# Side-chain changes in a minibinder for a bacterial acetyltransferase

The starting design is an 80-residue minibinder modelled against ribosomal-protein-alanine N-acetyltransferase from Acidobacteriaceae. All structures and binding outcomes here come from computation, and none has been measured.

Target sequence: MFRIRRIEREDLDQLFALDKRCFRPGIAYSKSELAYFLNHSRSLTYAAVDASESILGFAIAESKLEQGRRIGHIVTIDVDPSLRRQGIGQRLMQEMIEGLRAQRAVAIRLEVAVDNLEAQSFYRKLGFTPTGRIPDFYMGTLDALTMECSLESAPDSFS

Starting binder sequence: GELKVYYDGENEGEEFYVFEGYIKDKHIKELREIARKYLGEKANNMTYSLSGGEILFRLFVAKEDVSQELLDALRELVNR

A model of the two together, with the target as the first chain:
């Protein structure tokens, strides 16, 4: 059905078009913003593609040190609205989590529009919990809900 | 805080600089007002996220739109 691969620069036009189908104006990213993340050394970028190399979904994350701890941040996870019940988002998130763990991230954080209940439900099922709310985050008028998921497993002898 | 400005590279023949800094969440509206004042409709070319208890923003500015006035306004804001 589909496979996951890393995003390539040639994908930029498809990413931009898909992002505009997934998010309203003012939330969807510009092409320059997407290009920034594709070139950033700490960015993790994955696409779900079909046999024709059409992009069915994609995910972008980055990680940063915060007070000595590496924290992943989900920039976006996009799935073609017509294809949502096929496990694409879950597969993209699984790849992202594995990539962030390989970078030694201990947690993942994100922002999501307070009125995007579908995305919030998706994140809760993946183990994210709300951590706060940022007023007027989107477009200067729409609040963001902040959420976090721990990547720390049970303690072992090597950690 | 500190405003960082760095060359991001070229996308489709257009060169971009990133203006990056940390602000308190209560300043998001003023950040957008500053961006609109100097960049007009290009002001929406910005990302931000929660990082370390503050808002990390990145404003993507085409080379021809870079100005000292924008730099000064953003530098003042990040230092509040």
């Amino acid at each position: 059905m589909f496979r996951i691969r890393r995003i390539e620069r040639e994908d930029l036009d498809q990413l931009f078009a898909l992002d505009k189908r997934c998010f309203r104006p003012g939330i969807a990213y510009s092409k320059s913003e997407l290009a920034y993340f594709l070139n950033h050394s700490r960015s993790l970028t994955y696409a779900a593609v079909d046999a024709s190399e059409s992009i069915l979904g994609f995910a972008i994350a980055e990680s940063k040190l915060e007070q000595g701890r590496r924290i992943g941040h989900i920039v976006t996870i996009d799935v073609d609205p017509s294809l949502r019940r096929q496990g694409i988002g879950q597969r993209l998130m699984q790849e992202m989590i594995e990539g962030l763990r390989a970078q030694r991230a201990v947690a993942i954080r994100l922002e999501v529009a307070v009125d995007n209940l579908e995305a919030q439900s998706f994140y809760r099922k993946l183990g994210f919990t709300p951590t706060g709310r940022i007023p007027d985050f989107y477009m200067g008028t729409l609040d963001a809900l902040t959420m976090e998921c721990s990547l720390e497993s049970a303690p072992d002898s090597f950690s | 805080g500190e405003l960082k400005v760095y060359y991001d590279g070229e996308n489709e023949g257009e060169e971009f600089y990133v203006f990056e800094g940390y602000i308190k969440d209560k300043h998001i509206k003023e950040l957008r007002e500053i961006a609109r004042k100097y960049l007009g409709e290009k002001a929406n070319n910005m990302t931000y996220s929660l990082s370390g208890g503050e808002i990390l923003f990145r404003l993507f500015v085409a080379k021809e739109d870079v100005s000292q006035e924008l730099l000064d306004a953003l530098r003042e804001l990040v230092n509040r």

The binder's third strand, residues 46 to 51, lies along the target and makes backbone hydrogen bonds to target Glu33 and Glu111. Neighbouring strands cover the target helix that carries Ser32 and Tyr36, while the binder's first helix meets a target loop at Phe137 and Met139. Each candidate is built on the current lead, the best design so far, and compared with it. All changes are in the binder.

1. The change p.Arg32His replaces a first-helix arginine that rests against target Met139. It is predicted to be tolerated, with no advantage, so the starting design remains the current lead. The histidine touches target Met139 and Gly140 and hydrogen-bonds to the Gly140 backbone. Elsewhere, binder Leu50 loses its backbone bond to target Glu111, which may offset the added contacts.

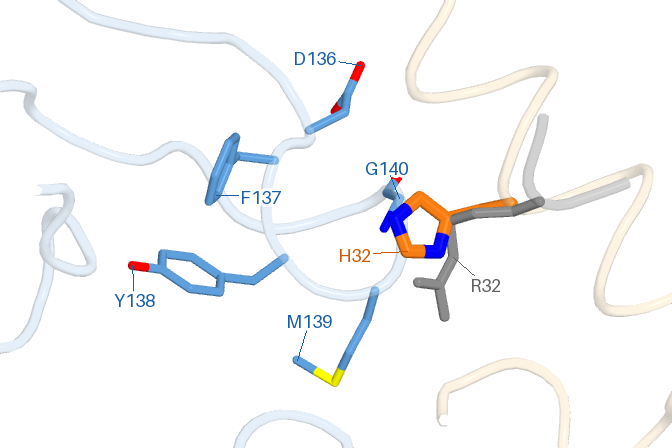
The p.Arg32His site beside target Asp136 to Gly140, with the old side chain in gray, the new one in orange and target residues in blue. Dashes in these pictures mark polar contacts in a single prediction; the text counts only contacts that most of the models share.

2. On the third strand, p.Tyr48Leu replaces a tyrosine that lies against target Phe137 and hydrogen-bonds to its backbone. The result is a large predicted gain, and this candidate becomes the current lead. Leucine keeps the contact with target Phe137, whose backbone now bonds to binder Arg32. A smaller, nonpolar side chain may fit better here while leaving the loop backbone available to the binder's helix.

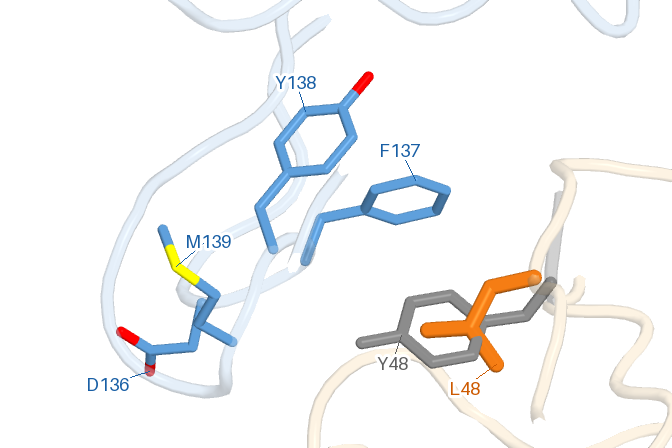
The p.Tyr48Leu site with target Asp136 to Met139.

3. This candidate combines p.Ser49Phe and p.Ser51Pro. Binder Ser49 only grazes target Lys64, Glu111 and Phe137, while binder Ser51 hydrogen-bonds to target Glu66. The pair is predicted to be severely damaging and is dropped. Phenylalanine reaches target Glu62, Lys64 and His73, and the proline backbone bonds to target Arg109, but the serine's bond is gone. Bulk among polar residues or proline's poor fit in a strand could be responsible.

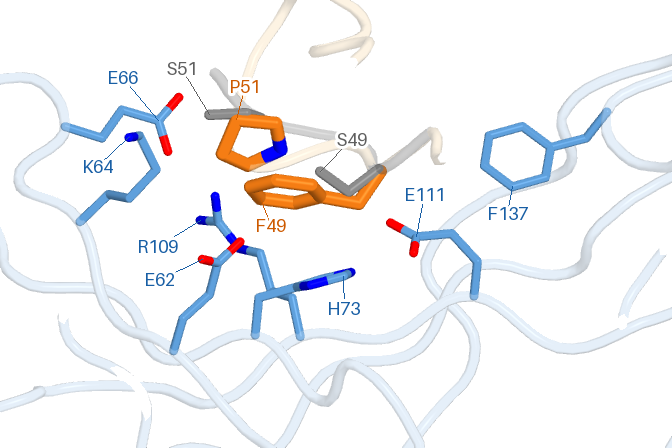
The changes p.Ser49Phe and p.Ser51Pro among target Glu62, Lys64, Glu66, His73 and Arg109.

4. The change p.Arg32His returns, now replacing an arginine that touches target Met139 and bonds to the target Phe137 backbone. It is predicted to be advantageous and joins Leu48 in the current lead. Histidine hydrogen-bonds to the backbones of both target Phe137 and Gly140 while resting against Met139 and Gly140. The first of those bonds is absent in candidate 1, so the benefit plausibly depends on binder Tyr48 having vacated that site.

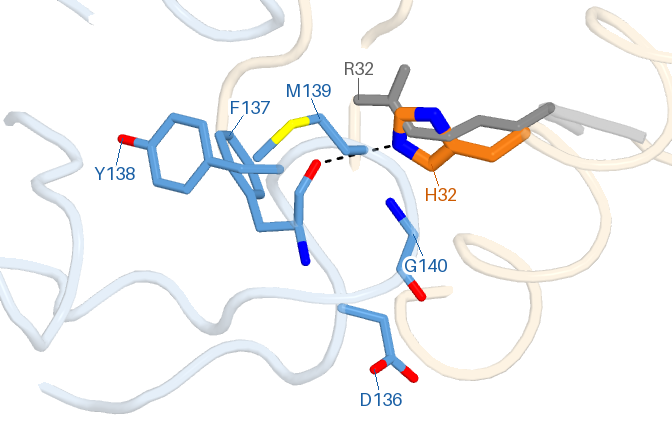
The p.Arg32His site with target Phe137, Met139, Gly140 and their neighbours.

5. On the first strand, p.Asp8Phe replaces an aspartate at the fringe of target Ser32, Tyr36 and His40. The predicted effect is neutral, and the current lead stands. The ring settles against target Ala35 and Tyr36, but extra nonpolar contact at this edge seems to add little.

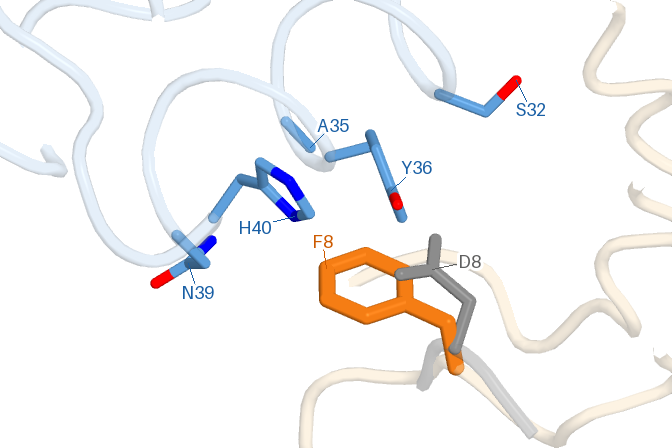
The p.Asp8Phe site near target Ser32, Ala35, Tyr36 and His40.

6. The change p.Glu20Asp shortens a second-strand glutamate that just brushes target Tyr36. It is predicted to be tolerated but is not carried forward. Aspartate keeps the charge and makes no lasting target contact, suggesting that the original contact matters little.

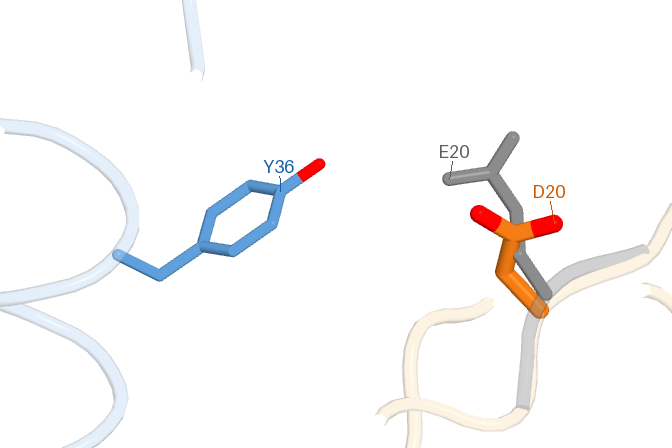
The p.Glu20Asp site with target Tyr36.

7. With p.Tyr6Phe, a first-strand tyrosine that touches and hydrogen-bonds to target Tyr36 gives up its hydroxyl. Predicted binding is about the same, so the current lead keeps tyrosine. The ring contact survives, and the hydrogen bond appears dispensable.

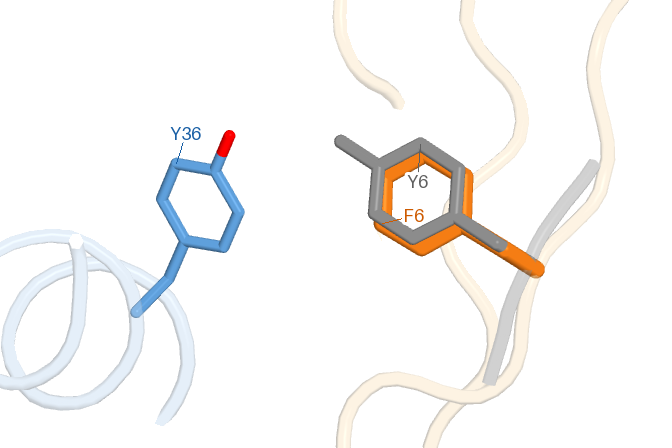
The p.Tyr6Phe site beside target Tyr36.

8. Next come p.Glu10Lys and p.Leu50Ala together. Binder Glu10 scarcely reaches target Arg9, while binder Leu50 leans on target Ile134 and bonds through its backbone to target Glu111. The pair is predicted to be tolerated, leaving the current lead in place. Lysine stays peripheral, and alanine loses the side-chain contact but keeps the hydrogen bond. Position 50 may contribute mainly through its backbone.

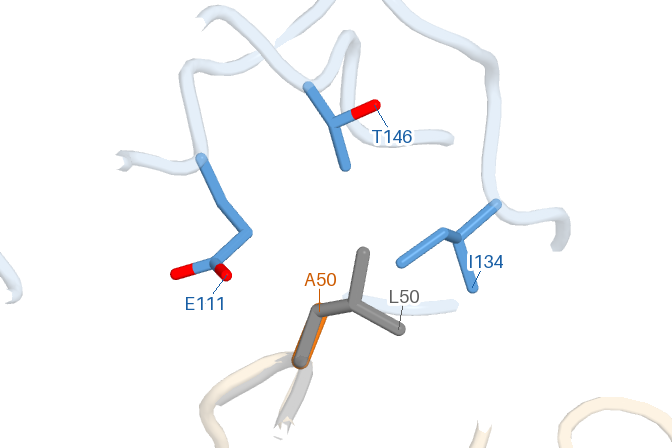
The p.Leu50Ala site with target Glu111, Ile134 and Thr146.

9. The fourth strand receives p.Ile55Ala and p.Arg58Ile. Binder Ile55 touches target Ile134, while binder Arg58 lies against target Tyr36, hydrogen-bonds to it and forms a salt bridge with target Glu62. A large predicted loss follows, and neither change is kept. Alanine has no stable target contact, and the new isoleucine retains only the packing against target Tyr36. The missing salt bridge and lost nonpolar contact are both plausible causes, but their effects cannot be separated.

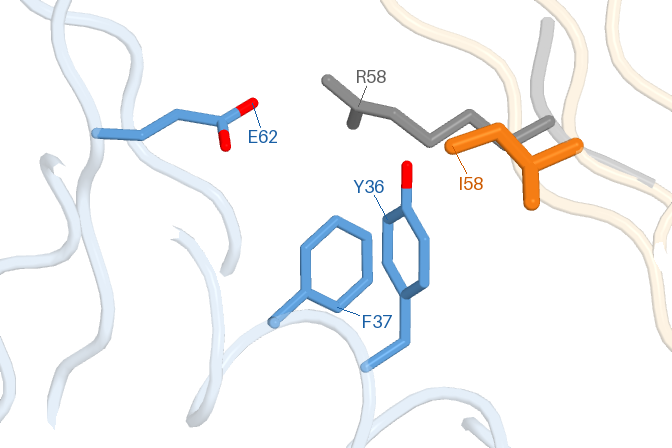
The p.Arg58Ile site with target Tyr36, Phe37 and Glu62.

10. This candidate pairs p.Glu20Phe, at the glutamate skimming target Tyr36, with p.Ser51Leu, at the serine bonded to target Glu66. It is predicted to be damaging and is set aside. Phenylalanine finds no steady partner, while leucine trades the hydrogen bond for contact with target Lys64. As in candidate 3, removing a small polar partner for target Glu66 may be costly, although neither candidate isolates that change.

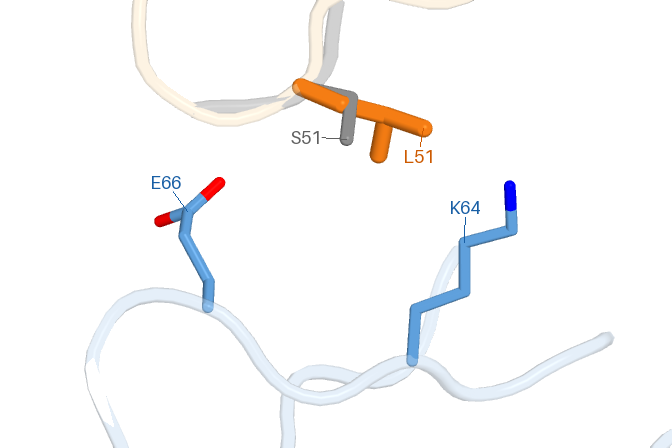
The p.Ser51Leu site with target Lys64 and Glu66.

11. Here p.Asp8Ser accompanies p.Leu48Pro. The aspartate lightly touches target Ser32, Tyr36 and His40, and the leucine sits against target Phe137. The outcome is a predicted loss, so the current lead holds. Serine grazes target Tyr36, and proline still meets target Phe137. Since position 8 has already accepted a very different residue, proline is the likelier cause: it restricts the backbone and lacks the amide hydrogen used in strand pairing.

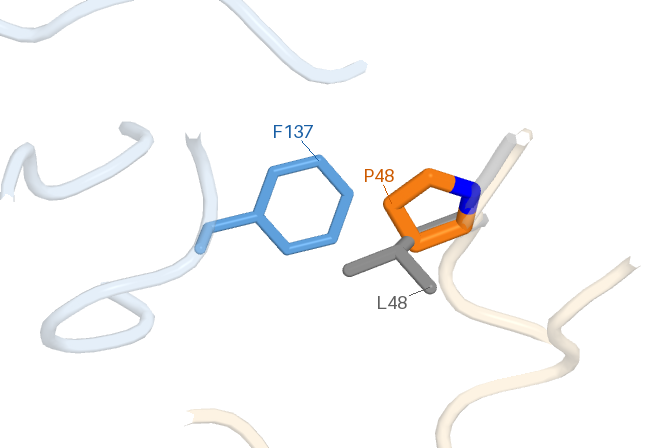
The p.Leu48Pro site beside target Phe137.

12. The change p.Phe60Ser replaces a fourth-strand ring that spans target Ser32, Glu33 and Tyr36. It brings a large predicted loss and is discarded. Serine hydrogen-bonds to target Ser32 but no longer covers the helix. One polar bond is apparently a poor substitute for that broad packing surface.

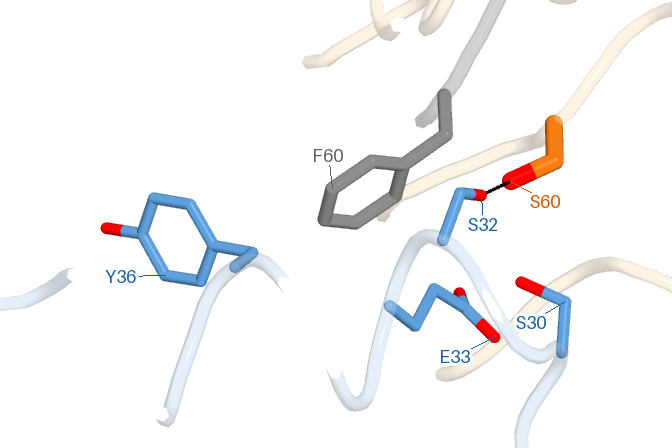
The p.Phe60Ser site with target Ser30, Ser32, Glu33 and Tyr36.

13. This candidate combines p.Phe16Ile, where the second strand touches target Ser32, with p.Asp25Ile, where the first helix just reaches target Ile134. The pair is predicted to be advantageous, and both changes enter the current lead. Each isoleucine makes much the same contact as its predecessor, so direct contacts do not explain the gain. Elsewhere, binder Asn11 bonds to target Ser32 and binder Ile55 meets target Phe137, suggesting a subtle resettling that either change could cause.

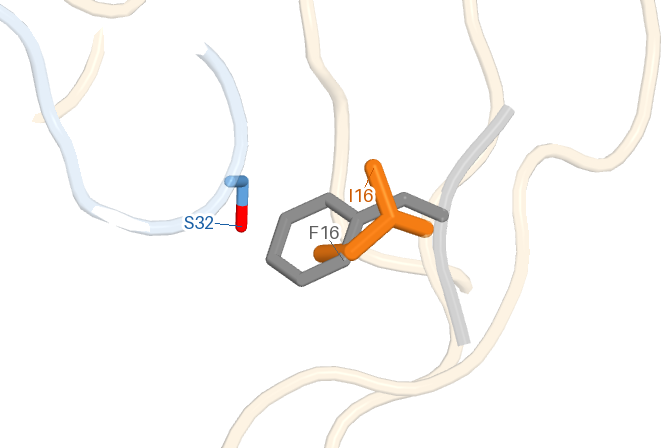
The p.Phe16Ile site beside target Ser32.

14. With p.Tyr6Val, a short branched side chain replaces the tyrosine that contacts and hydrogen-bonds to target Tyr36. This is predicted to be tolerated, without displacing the current lead. Valine hardly reaches target Tyr36, and binder Arg58 also loses its hydrogen bond to that residue. Binder Tyr7 now lies against the target ring and may compensate.

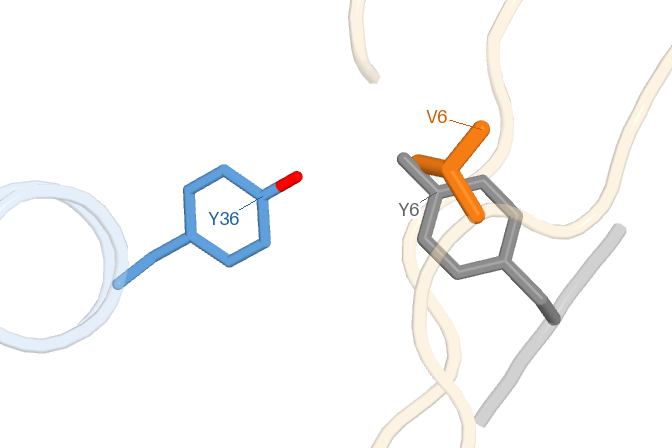
The p.Tyr6Val site with target Tyr36, with the old binder laid onto the new pose.

15. In the loop before the third strand, p.Asn44Arg replaces an asparagine resting on target Gly26. Neither gain nor loss is predicted, and the change is not kept. Arginine makes only glancing contact with target Pro25 and Glu33, so its positive charge seems to find no firm partner.

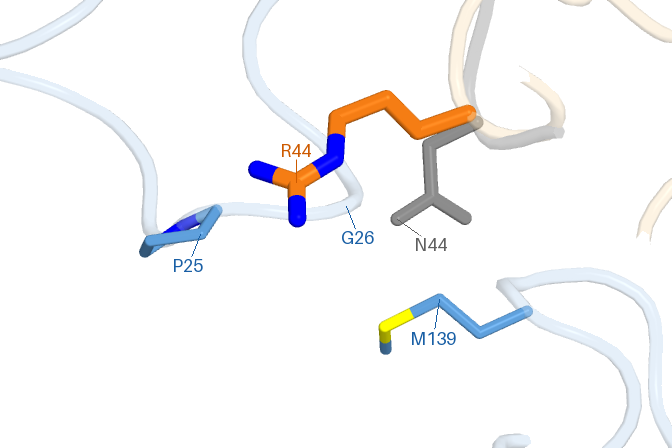
The p.Asn44Arg site with target Pro25, Gly26 and Met139.

16. The change p.Asn44Glu puts a negative charge in place of the same asparagine beside target Gly26. It is predicted to be tolerated, and the current lead stays. Glutamate preserves the contact, and the similar outcomes for opposite charges suggest that electrostatics matter little here.

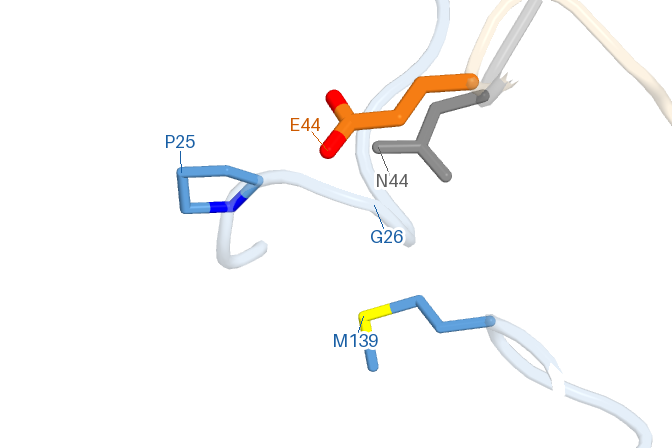
The p.Asn44Glu site with target Pro25, Gly26 and Met139.

17. The change p.Asn44Gln lengthens the amide side chain touching target Gly26 by one carbon. The prediction is neutral, so asparagine remains. Glutamine makes the same contact, consistent with a permissive position at the rim of the interface.

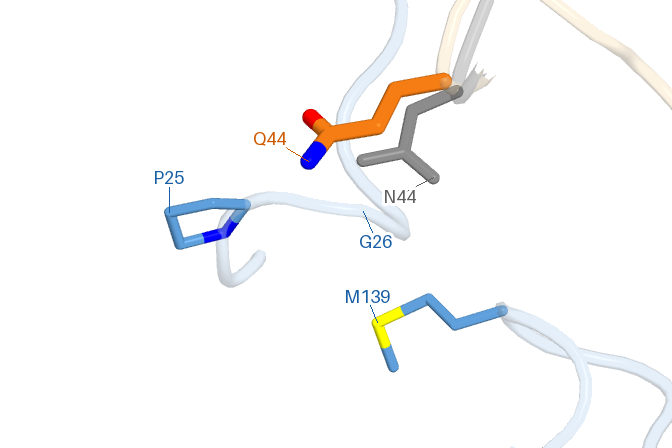
The p.Asn44Gln site with target Pro25, Gly26 and Met139.

The best design overall is candidate 13, carrying p.Phe16Ile, p.Asp25Ile, p.Arg32His and p.Tyr48Leu. It shows a large predicted gain over the start, and its interface is modelled with confidence.

Final binder sequence: GELKVYYDGENEGEEIYVFEGYIKIKHIKELHEIARKYLGEKANNMTLSLSGGEILFRLFVAKEDVSQELLDALRELVNR

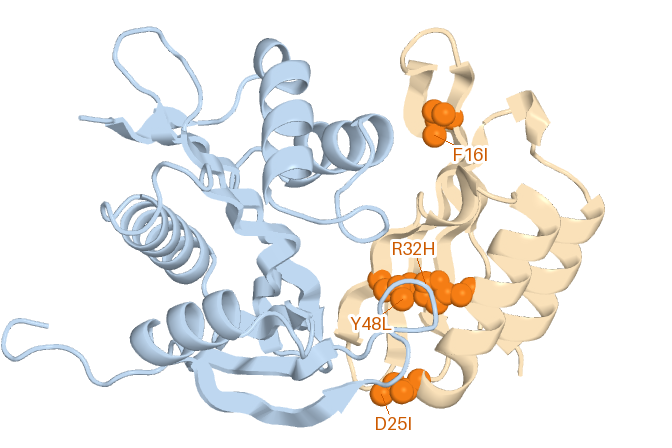
The whole final complex, with the target in pale blue, the binder in pale orange and side chains that differ from the start as orange spheres.

At the target loop from Phe137 to Gly140, the predictions favor a compact, nonpolar leucine at binder position 48 and, once that is present, a histidine at 32 that can hydrogen-bond to the loop backbone. Against the target helix, they favor a broad hydrophobic side chain at binder position 60, as phenylalanine provides.

Evidence from paired changes is less specific. It supports keeping binder Arg58 opposite target Glu62, nonpolar binder Ile55 against target Ile134, and small polar serines at binder positions 49 and 51. The isoleucines at binder positions 16 and 25 are favored as a pair.

Binder positions 6, 8, 10, 20, 44 and 50 each accept at least one substitution with little predicted effect. The predictions argue against shrinking binder Phe60 to serine and, more tentatively, against proline in the third strand or bulky nonpolar groups in place of its serines.